Side chains at the interface of a minibinder and an acyl carrier protein

The target is an acyl carrier protein from Bacteroidia: MMNDKMIRINLYKVLRKTGVPRDRIAEDASYENDMLMDDIDMTCFLFYLETKFNLAIENEVLPRINSVQSTISYLQQRCA

The starting design is a 91-residue minibinder: NGPTPDQVFQQIVDLYDKNIPKVPNPDPKLVAEAEKLMKEYQASKDRKEKVKILRQIAKVLRKIFASPDFQDFFDQLFELLLQYQDAVRAQ

In silico complex, binder last:
Amino acid sequence: MMNDKMIRINLYKVLRKTGVPRDRIAEDASYENDMLMDDIDMTCFLFYLETKFNLAIENEVLPRINSVQSTISYLQQRCA
Amino acid sequence: NGPTPDQVFQQIVDLYDKNIPKVPNPDPKLVAEAEKLMKEYQASKDRKEKVKILRQIAKVLRKIFASPDFQDFFDQLFELLLQYQDAVRAQ
């Protein structure tokens, strides 16, 4: 079981590994509009996220995980 | 200049071909889906469609190679996804 602090640390690591500058990563930041991630950036991010958290994210979920905050909420739900 | 996105994709296919014989009793539905998606990638002419197909391929490959014994495969696949990202940005 992973707590909120561990979820945040790991999510930030995943985003930095994908190439997002740390200055663009914030709790209320959107992937598209604030972090400026395109489709291939998102593909790399989602692959690494799924691997790091050992889960499968279905395409129907993608509209719900469009920001750091929404991704943390989703991960809390999946990892509780 | 480095490789094109399609050249990097071929390296992903080659990585799959090298590693699939190592999987004991792979799920034939997953194997068929992966190979169908690879054909769809090769038939597509649209970069955005290709990226969507690539995401689907990555998801299926995670399921086929789920065992911890395949950590080296996932490390290599992630490196190729980063190279694909670089190749798209270079065009």
């Amino acid at each position: 079981m992973m707590n909120d602090k561990m979820i945040r640390i790991n999510l930030y690591k995943v985003l930095r590994k994908t190439g997002v500058p740390r200055d663009r990563i914030a709790e209320d930041a959107s992937y598209e509009n604030d972090m400026l991630m395109d489709d291939i950036d998102m593909t790399c991010f989602l692959f690494y996220l799924e691997t790091k958290f050992n889960l499968a994210i279905e395409n129907e979920v993608l509209p719900r995980i469009n920001s750091v905050q929404s991704t943390i909420s989703y991960l809390q739900q999946r990892c509780a | 200049n480095g490789p094109t996105p399609d050249q990097v994709f071929q390296q992903i296919v080659d990585l799959y071909d090298k590693n699939i014989p190592k999987v004991p009793n792979p799920d034939p539905k997953l194997v068929a889906e992966a190979e169908k998606l690879m054909k769809e990638y090769q038939a597509s002419k649209d970069r955005k469609e290709k990226v969507k197909i690539l995401r689907q391929i990555a998801k299926v490959l995670r399921k086929i190679f789920a065992s911890p014994d395949f950590q080296d495969f996932f490390d290599q696949l992630f490196e190729l996804l980063l190279q694909y990202q670089d190749a798209v940005r270079a065009q």

The binder lays its third and fourth helices across a mostly helical site. The target offers a nonpolar stretch made of I40, C44, L46, F47 and Y48, with the acidic D38, D39 and D41 at one end, and E50 and the loop around I57 toward the other. All structures here are predictions, and every change in binding is a computational model's assessment of them, not a measurement. Each candidate carries one replacement in the binder and is compared with the reference, the best design up to that point.

We begin in helix 3 with L54H, at a leucine that only grazes the target's I40. Predicted binding is reduced. The complex cannot be modelled with confidence, so there are no contacts to explain why.

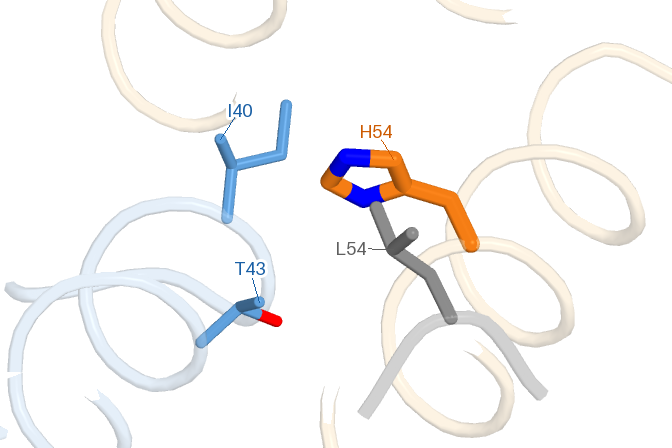
L54H near target I40 and T43, with the old side chain in gray, the new one in orange and target residues in blue. These views use one predicted model apiece and draw its polar contacts as dashes; only those that persist from model to model count as bonds in the text.

V51W replaces a valine that rests against the target's D39 and I40. Computed binding goes down sharply. No reliable arrangement emerges for this candidate either, though the indole may simply be too bulky for the place valine occupies.

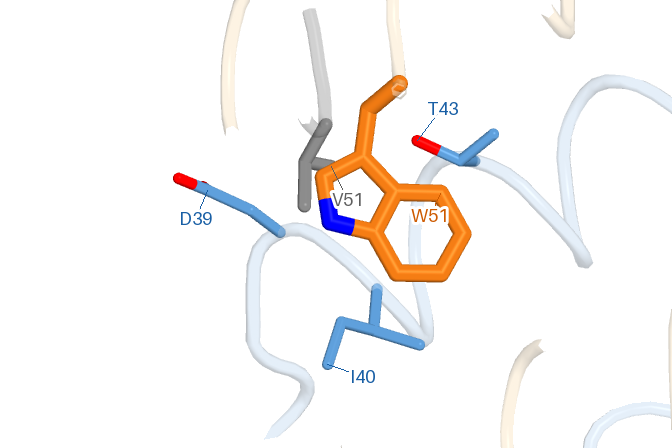
V51W with target D39, I40 and T43.

Further along helix 3, R62 lies against the target's F47 and E50 and hydrogen-bonds to T51 and the E50 backbone. R62A is predicted to impair binding. The resulting placement is uncertain, but a methyl group could supply neither the arginine's reach nor its hydrogen bonds, which is a plausible cause.

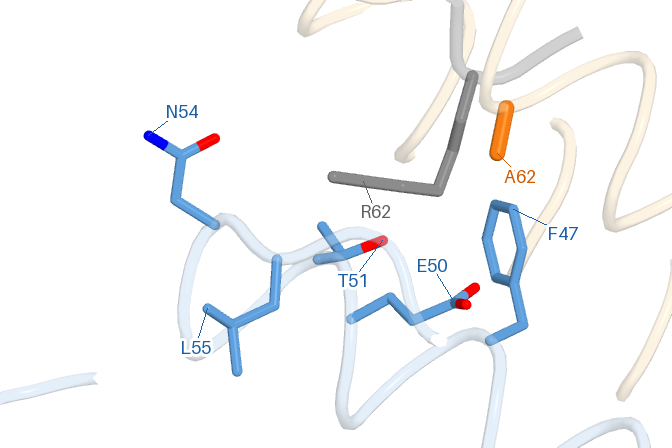
R62A with target F47, E50, T51, N54 and L55.

In helix 4, Q85R replaces a glutamine that touches the target's I40 and C44 and hydrogen-bonds to D41 and the T18 backbone. Predicted binding is greatly improved, and this becomes the reference. The arginine keeps the T18 bond and the I40 contact while forming a salt bridge with D41, and the binder's R89 gains a salt bridge to the target's D38. A positive charge probably suits this acidic corner better than a neutral amide.

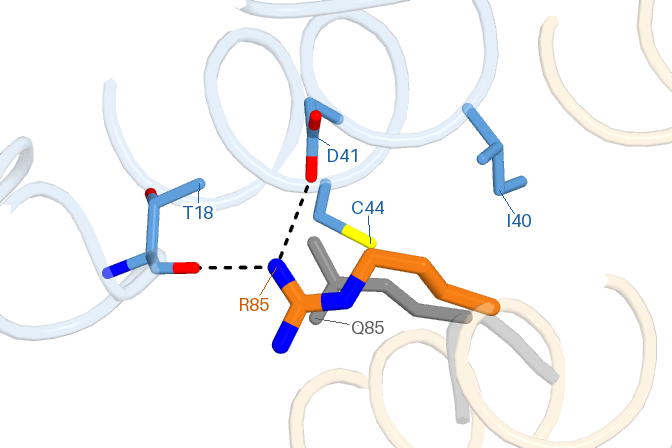
Q85R with target T18, I40, D41 and C44.

In that reference, the binder's K59 forms salt bridges with the target's E50 and E58 and hydrogen-bonds to the I57 backbone. With K59Q, computed binding goes up, so the replacement is carried forward alongside R85. Glutamine gives up the salt bridges, keeps the backbone bond and adds a hydrogen bond to the target's N59. Exposed salt bridges often contribute little, and a well-placed amide may be worth more here.

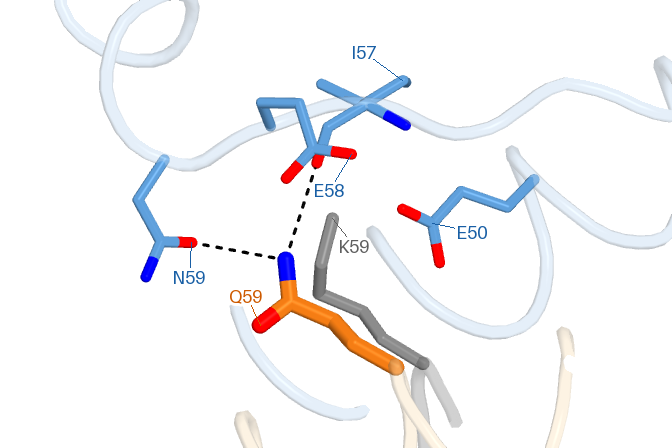
K59Q with target E50, I57, E58 and N59.

V51I adds one carbon to the valine beside the target's D39 and I40. Predicted binding is essentially unchanged, and the reference keeps valine. Isoleucine meets the same residues, so the extra carbon seems to fit without finding anything useful.

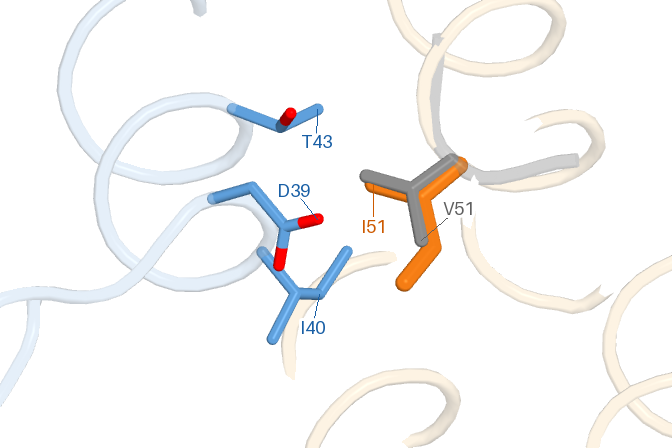
V51I beside target D39, I40 and T43.

F78, in the binder's helix 4, spans the target's K17, C44, F47 and Y48. The replacement F78I is predicted to impair binding severely. Isoleucine retains only F47 and Y48, while the binder's R62 leaves F47 and gains a hydrogen bond to the target's N54. The shorter, branched side chain apparently cannot cover the surface that the ring does.

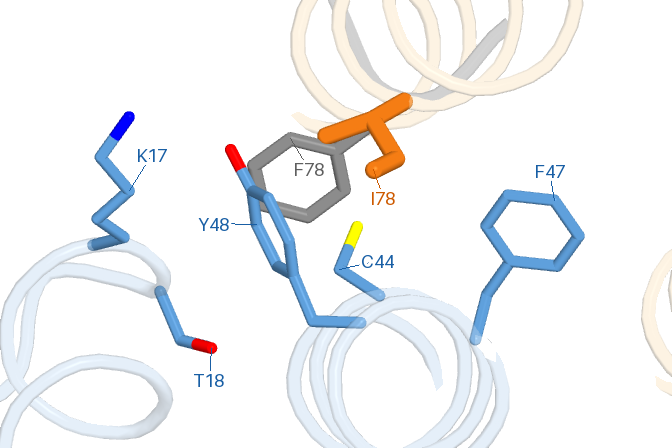
F78I with target K17, T18, C44, F47 and Y48.

One turn earlier, F74Y adds a hydroxyl to a ring that contacts the target's F47 and T51. Computed binding stays about level, and the reference stands. Tyrosine keeps both contacts, although the binder's A58 loses touch with F47. The ring probably does the work in either residue.

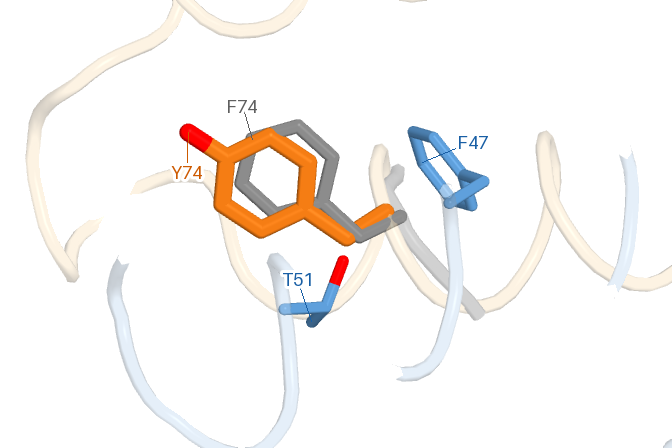
F74Y with target F47 and T51.

R55E reverses a charge in helix 3. The arginine lies along the target's L46, forms a salt bridge with E50, and hydrogen-bonds to N59 and the I57 backbone. Predicted binding is greatly reduced. Glutamate touches only the target's T43, and the binder's Q59 also loses its bonds to I57 and N59. The loss of this polar network is the likely cause, perhaps compounded by repulsion from E50.

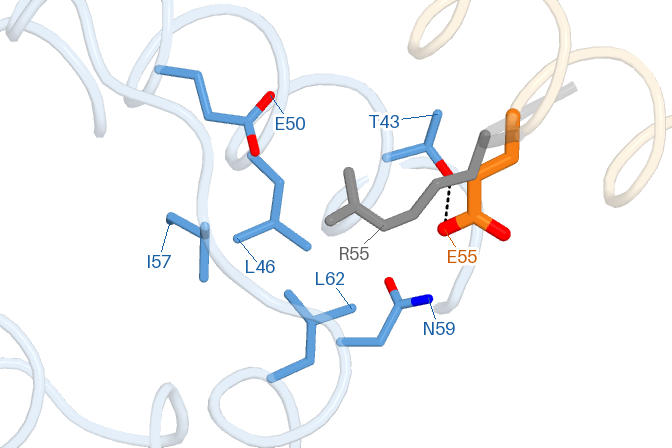
R55E with target T43, L46, E50, I57, N59 and L62.

V51F puts a phenyl ring where valine meets the target's D39 and I40. Computed binding goes down steeply. Both contacts persist, and the binder's E79 even gains a salt bridge to the target's K17, so the contacts alone do not explain it. Taken with tryptophan and isoleucine, the result suggests that this position accommodates compact aliphatic groups much better than aromatic rings.

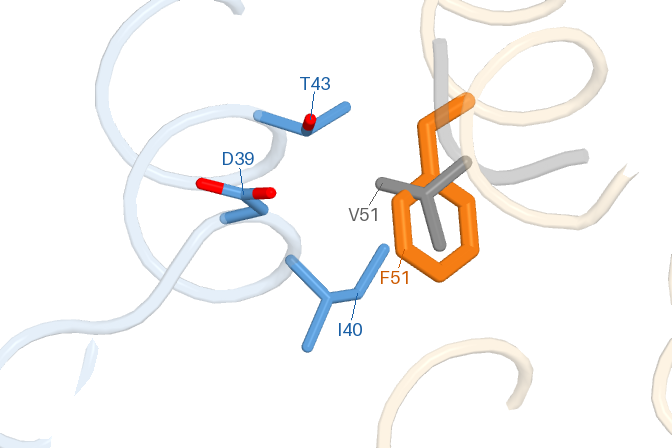
V51F against target D39, I40 and T43.

L81A shortens a helix 4 leucine that sits against the target's F47. Predicted binding is much reduced. Alanine merely brushes the target's C44, and the binder's V51 and R62 lose their respective contacts with D39 and F47. The replacement probably leaves a hollow in the nonpolar centre and loosens the fit around it.

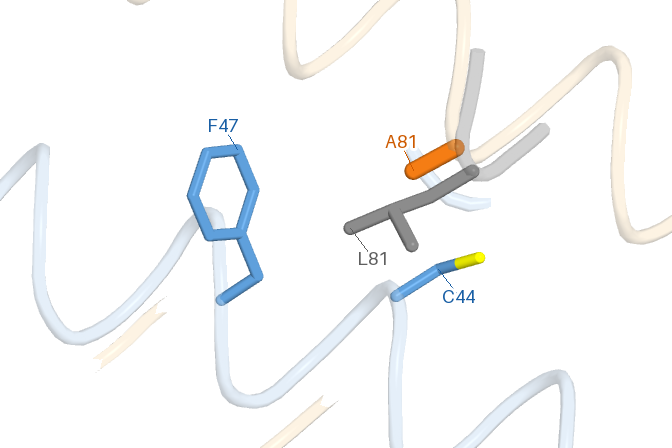
L81A with target C44 and F47.

The binder's A58 also touches the target's F47, from helix 3, and the next candidate enlarges it with A58W. This is predicted to impair binding strongly. Tryptophan still meets F47, but its neighbours rearrange: the binder's R62 comes off that ring, Q59 trades the target's N59 for E50, and V51 trades D39 for T43. A new salt bridge from binder R47 to target D39 does not compensate. The likely reading is that a small residue lets the helix seat closely.

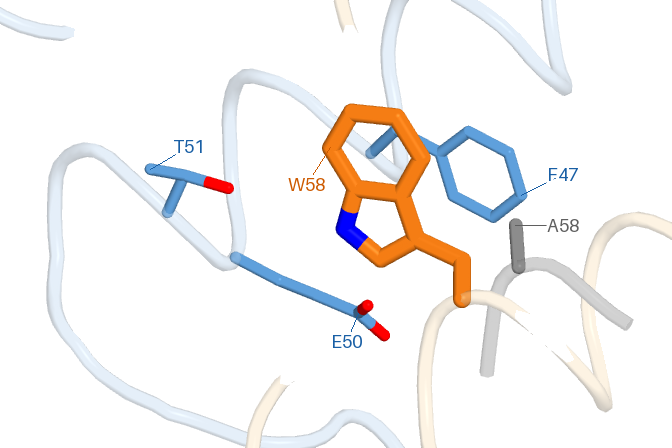
A58W with target F47, E50 and T51.

R55V puts a short nonpolar group in place of the arginine that reaches the target's L46, E50, I57 and N59. Computed binding goes down by a wide margin. The binder shifts on the target, with the valine against D39 and I40, and binder Q59 loses its hydrogen bonds to I57 and N59. Since valine carries no charge, losing the arginine's interactions appears costly even without repulsion.

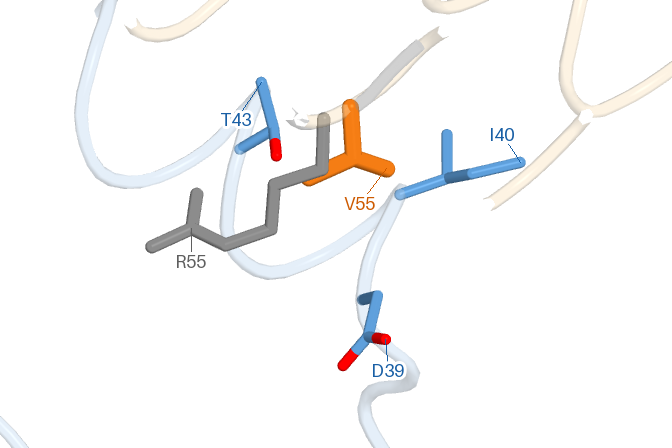
R55V with target D39, I40 and T43, the old binder superimposed on the new pose.

F78N swaps the ring that covers the target's K17, C44, F47 and Y48 for a small amide. Predicted binding is reduced. Like isoleucine, asparagine keeps only F47 and Y48, again pointing to lost coverage. The binder's F74 leaves the target's T51, and R62 moves its hydrogen bonds from the target's E50 and L55 backbones to T51 and the F47 backbone. The contacts do not settle why asparagine costs less than isoleucine.

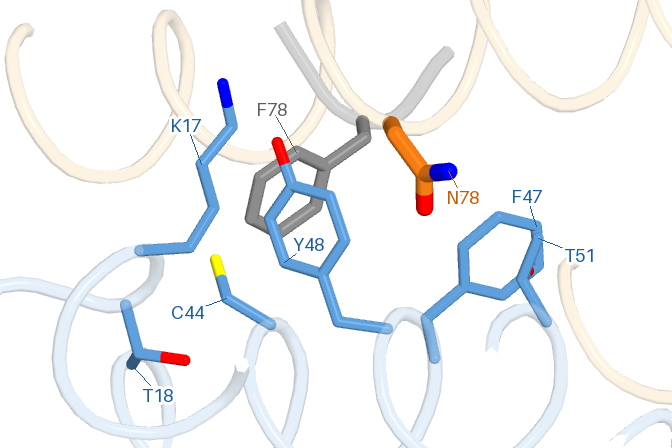
F78N with target K17, T18, C44, F47, Y48 and T51.

R55K keeps the positive charge at the position that engages the target's L46, E50, I57 and N59. Predicted binding is sharply reduced. Lysine contacts only the target's T43, while binder Q59 loses its bond to the I57 backbone and binder V51 loses D39. Charge alone is evidently insufficient, and all three replacements suggest a need for arginine's length and its broad, hydrogen-bonding guanidinium group.

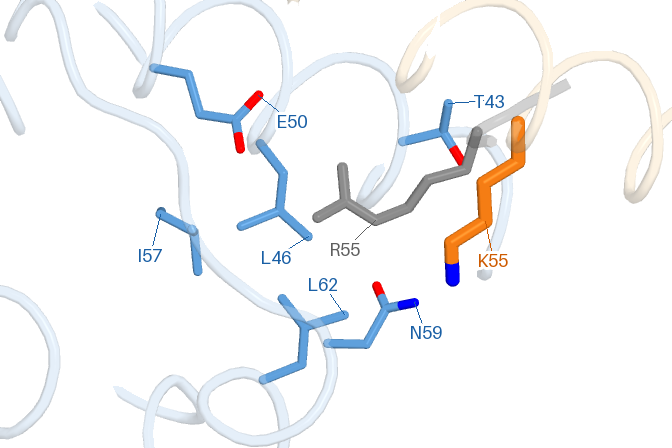
R55K with target T43, L46, E50, I57, N59 and L62.

R85P replaces the arginine that pairs with the target's D41, touches I40 and bonds to the T18 backbone. Computed binding goes down a long way. The binder settles differently, with proline against the target's C44, F47 and Y48 and binder V51 away from D39 and I40. Proline cannot make the arginine's polar interactions and tends to distort a helix, and both effects may contribute.

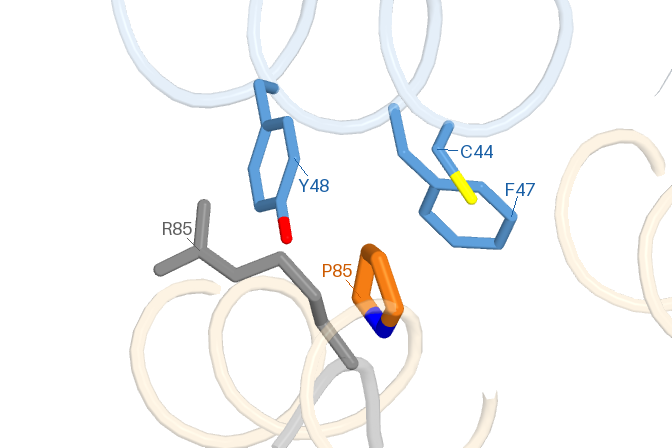
R85P with target C44, F47 and Y48, the old binder superimposed on the new pose.

Near the end of helix 4, V88L lengthens a side chain that touches the target's I40. Predicted binding is improved, and the candidate becomes the reference. Leucine has the same partner, so no new contact accounts for the gain. It may fit I40 more snugly, and it is generally more comfortable in a helix than valine.

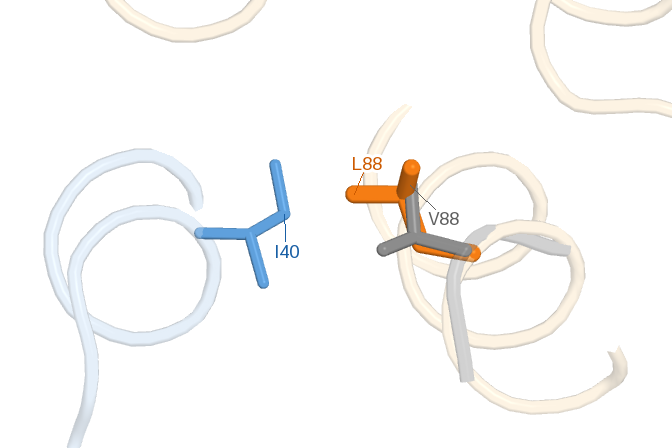
V88L with target I40.

D17K reverses a charge in the binder's helix 1, where the aspartate makes no persistent contact with the target. Predicted binding is about the same, and the replacement is not kept. Lysine finds no lasting partner either, presumably because it lies too far from the site.

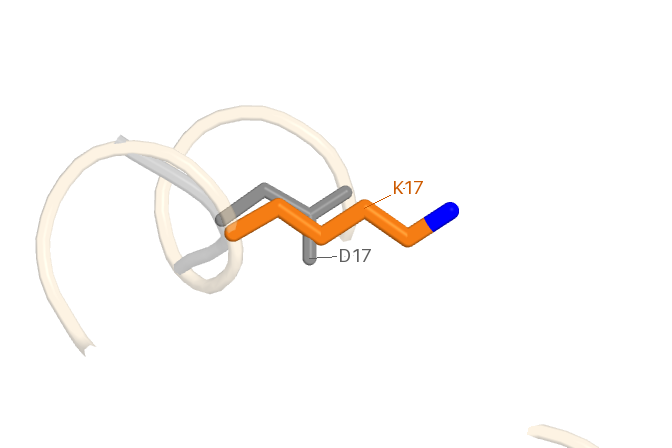
D17K in the binder, with no target residue close enough to be drawn.

The best design of the series combines K59Q, Q85R and V88L, and its predicted binding is greatly improved over the start. Its sequence is: NGPTPDQVFQQIVDLYDKNIPKVPNPDPKLVAEAEKLMKEYQASKDRKEKVKILRQIAQVLRKIFASPDFQDFFDQLFELLLQYRDALRAQ

Its interface is modelled with confidence. In this model, the binder's R55 still bonds to the target's N59 and I57 backbone, though without the E50 salt bridge, and Q59 bonds only to the target's N59.

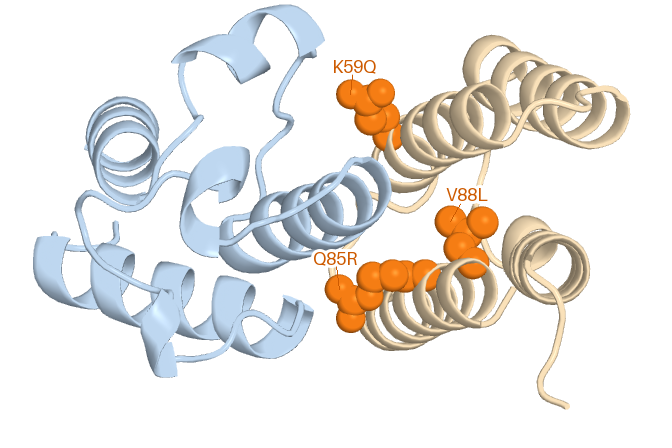
The whole final complex, with the target in pale blue, the binder in pale orange and the side chains that differ from the start as orange spheres.

The predictions favor a binder that closely surrounds the target's F47 with nonpolar groups. That means phenylalanine at binder position 78, leucine at 81, a small residue at 58 and arginine at 62, with either phenylalanine or tyrosine at 74. Around the target's I40, they favor valine or isoleucine at binder position 51 and leucine at 88. The binder's L77, L82 and Y84 complete this surface, but their contributions are untested.

At the polar edges, the predictions favor arginine at binder position 85, facing the target's D41 alongside binder R89, and arginine at 55 with glutamine at 59, facing the target's I57 and N59. They argue against aromatic bulk at binder positions 51 and 58, histidine at 54, smaller side chains at 62, 78 and 81, proline at 85, and treating lysine as a substitute for arginine at 55.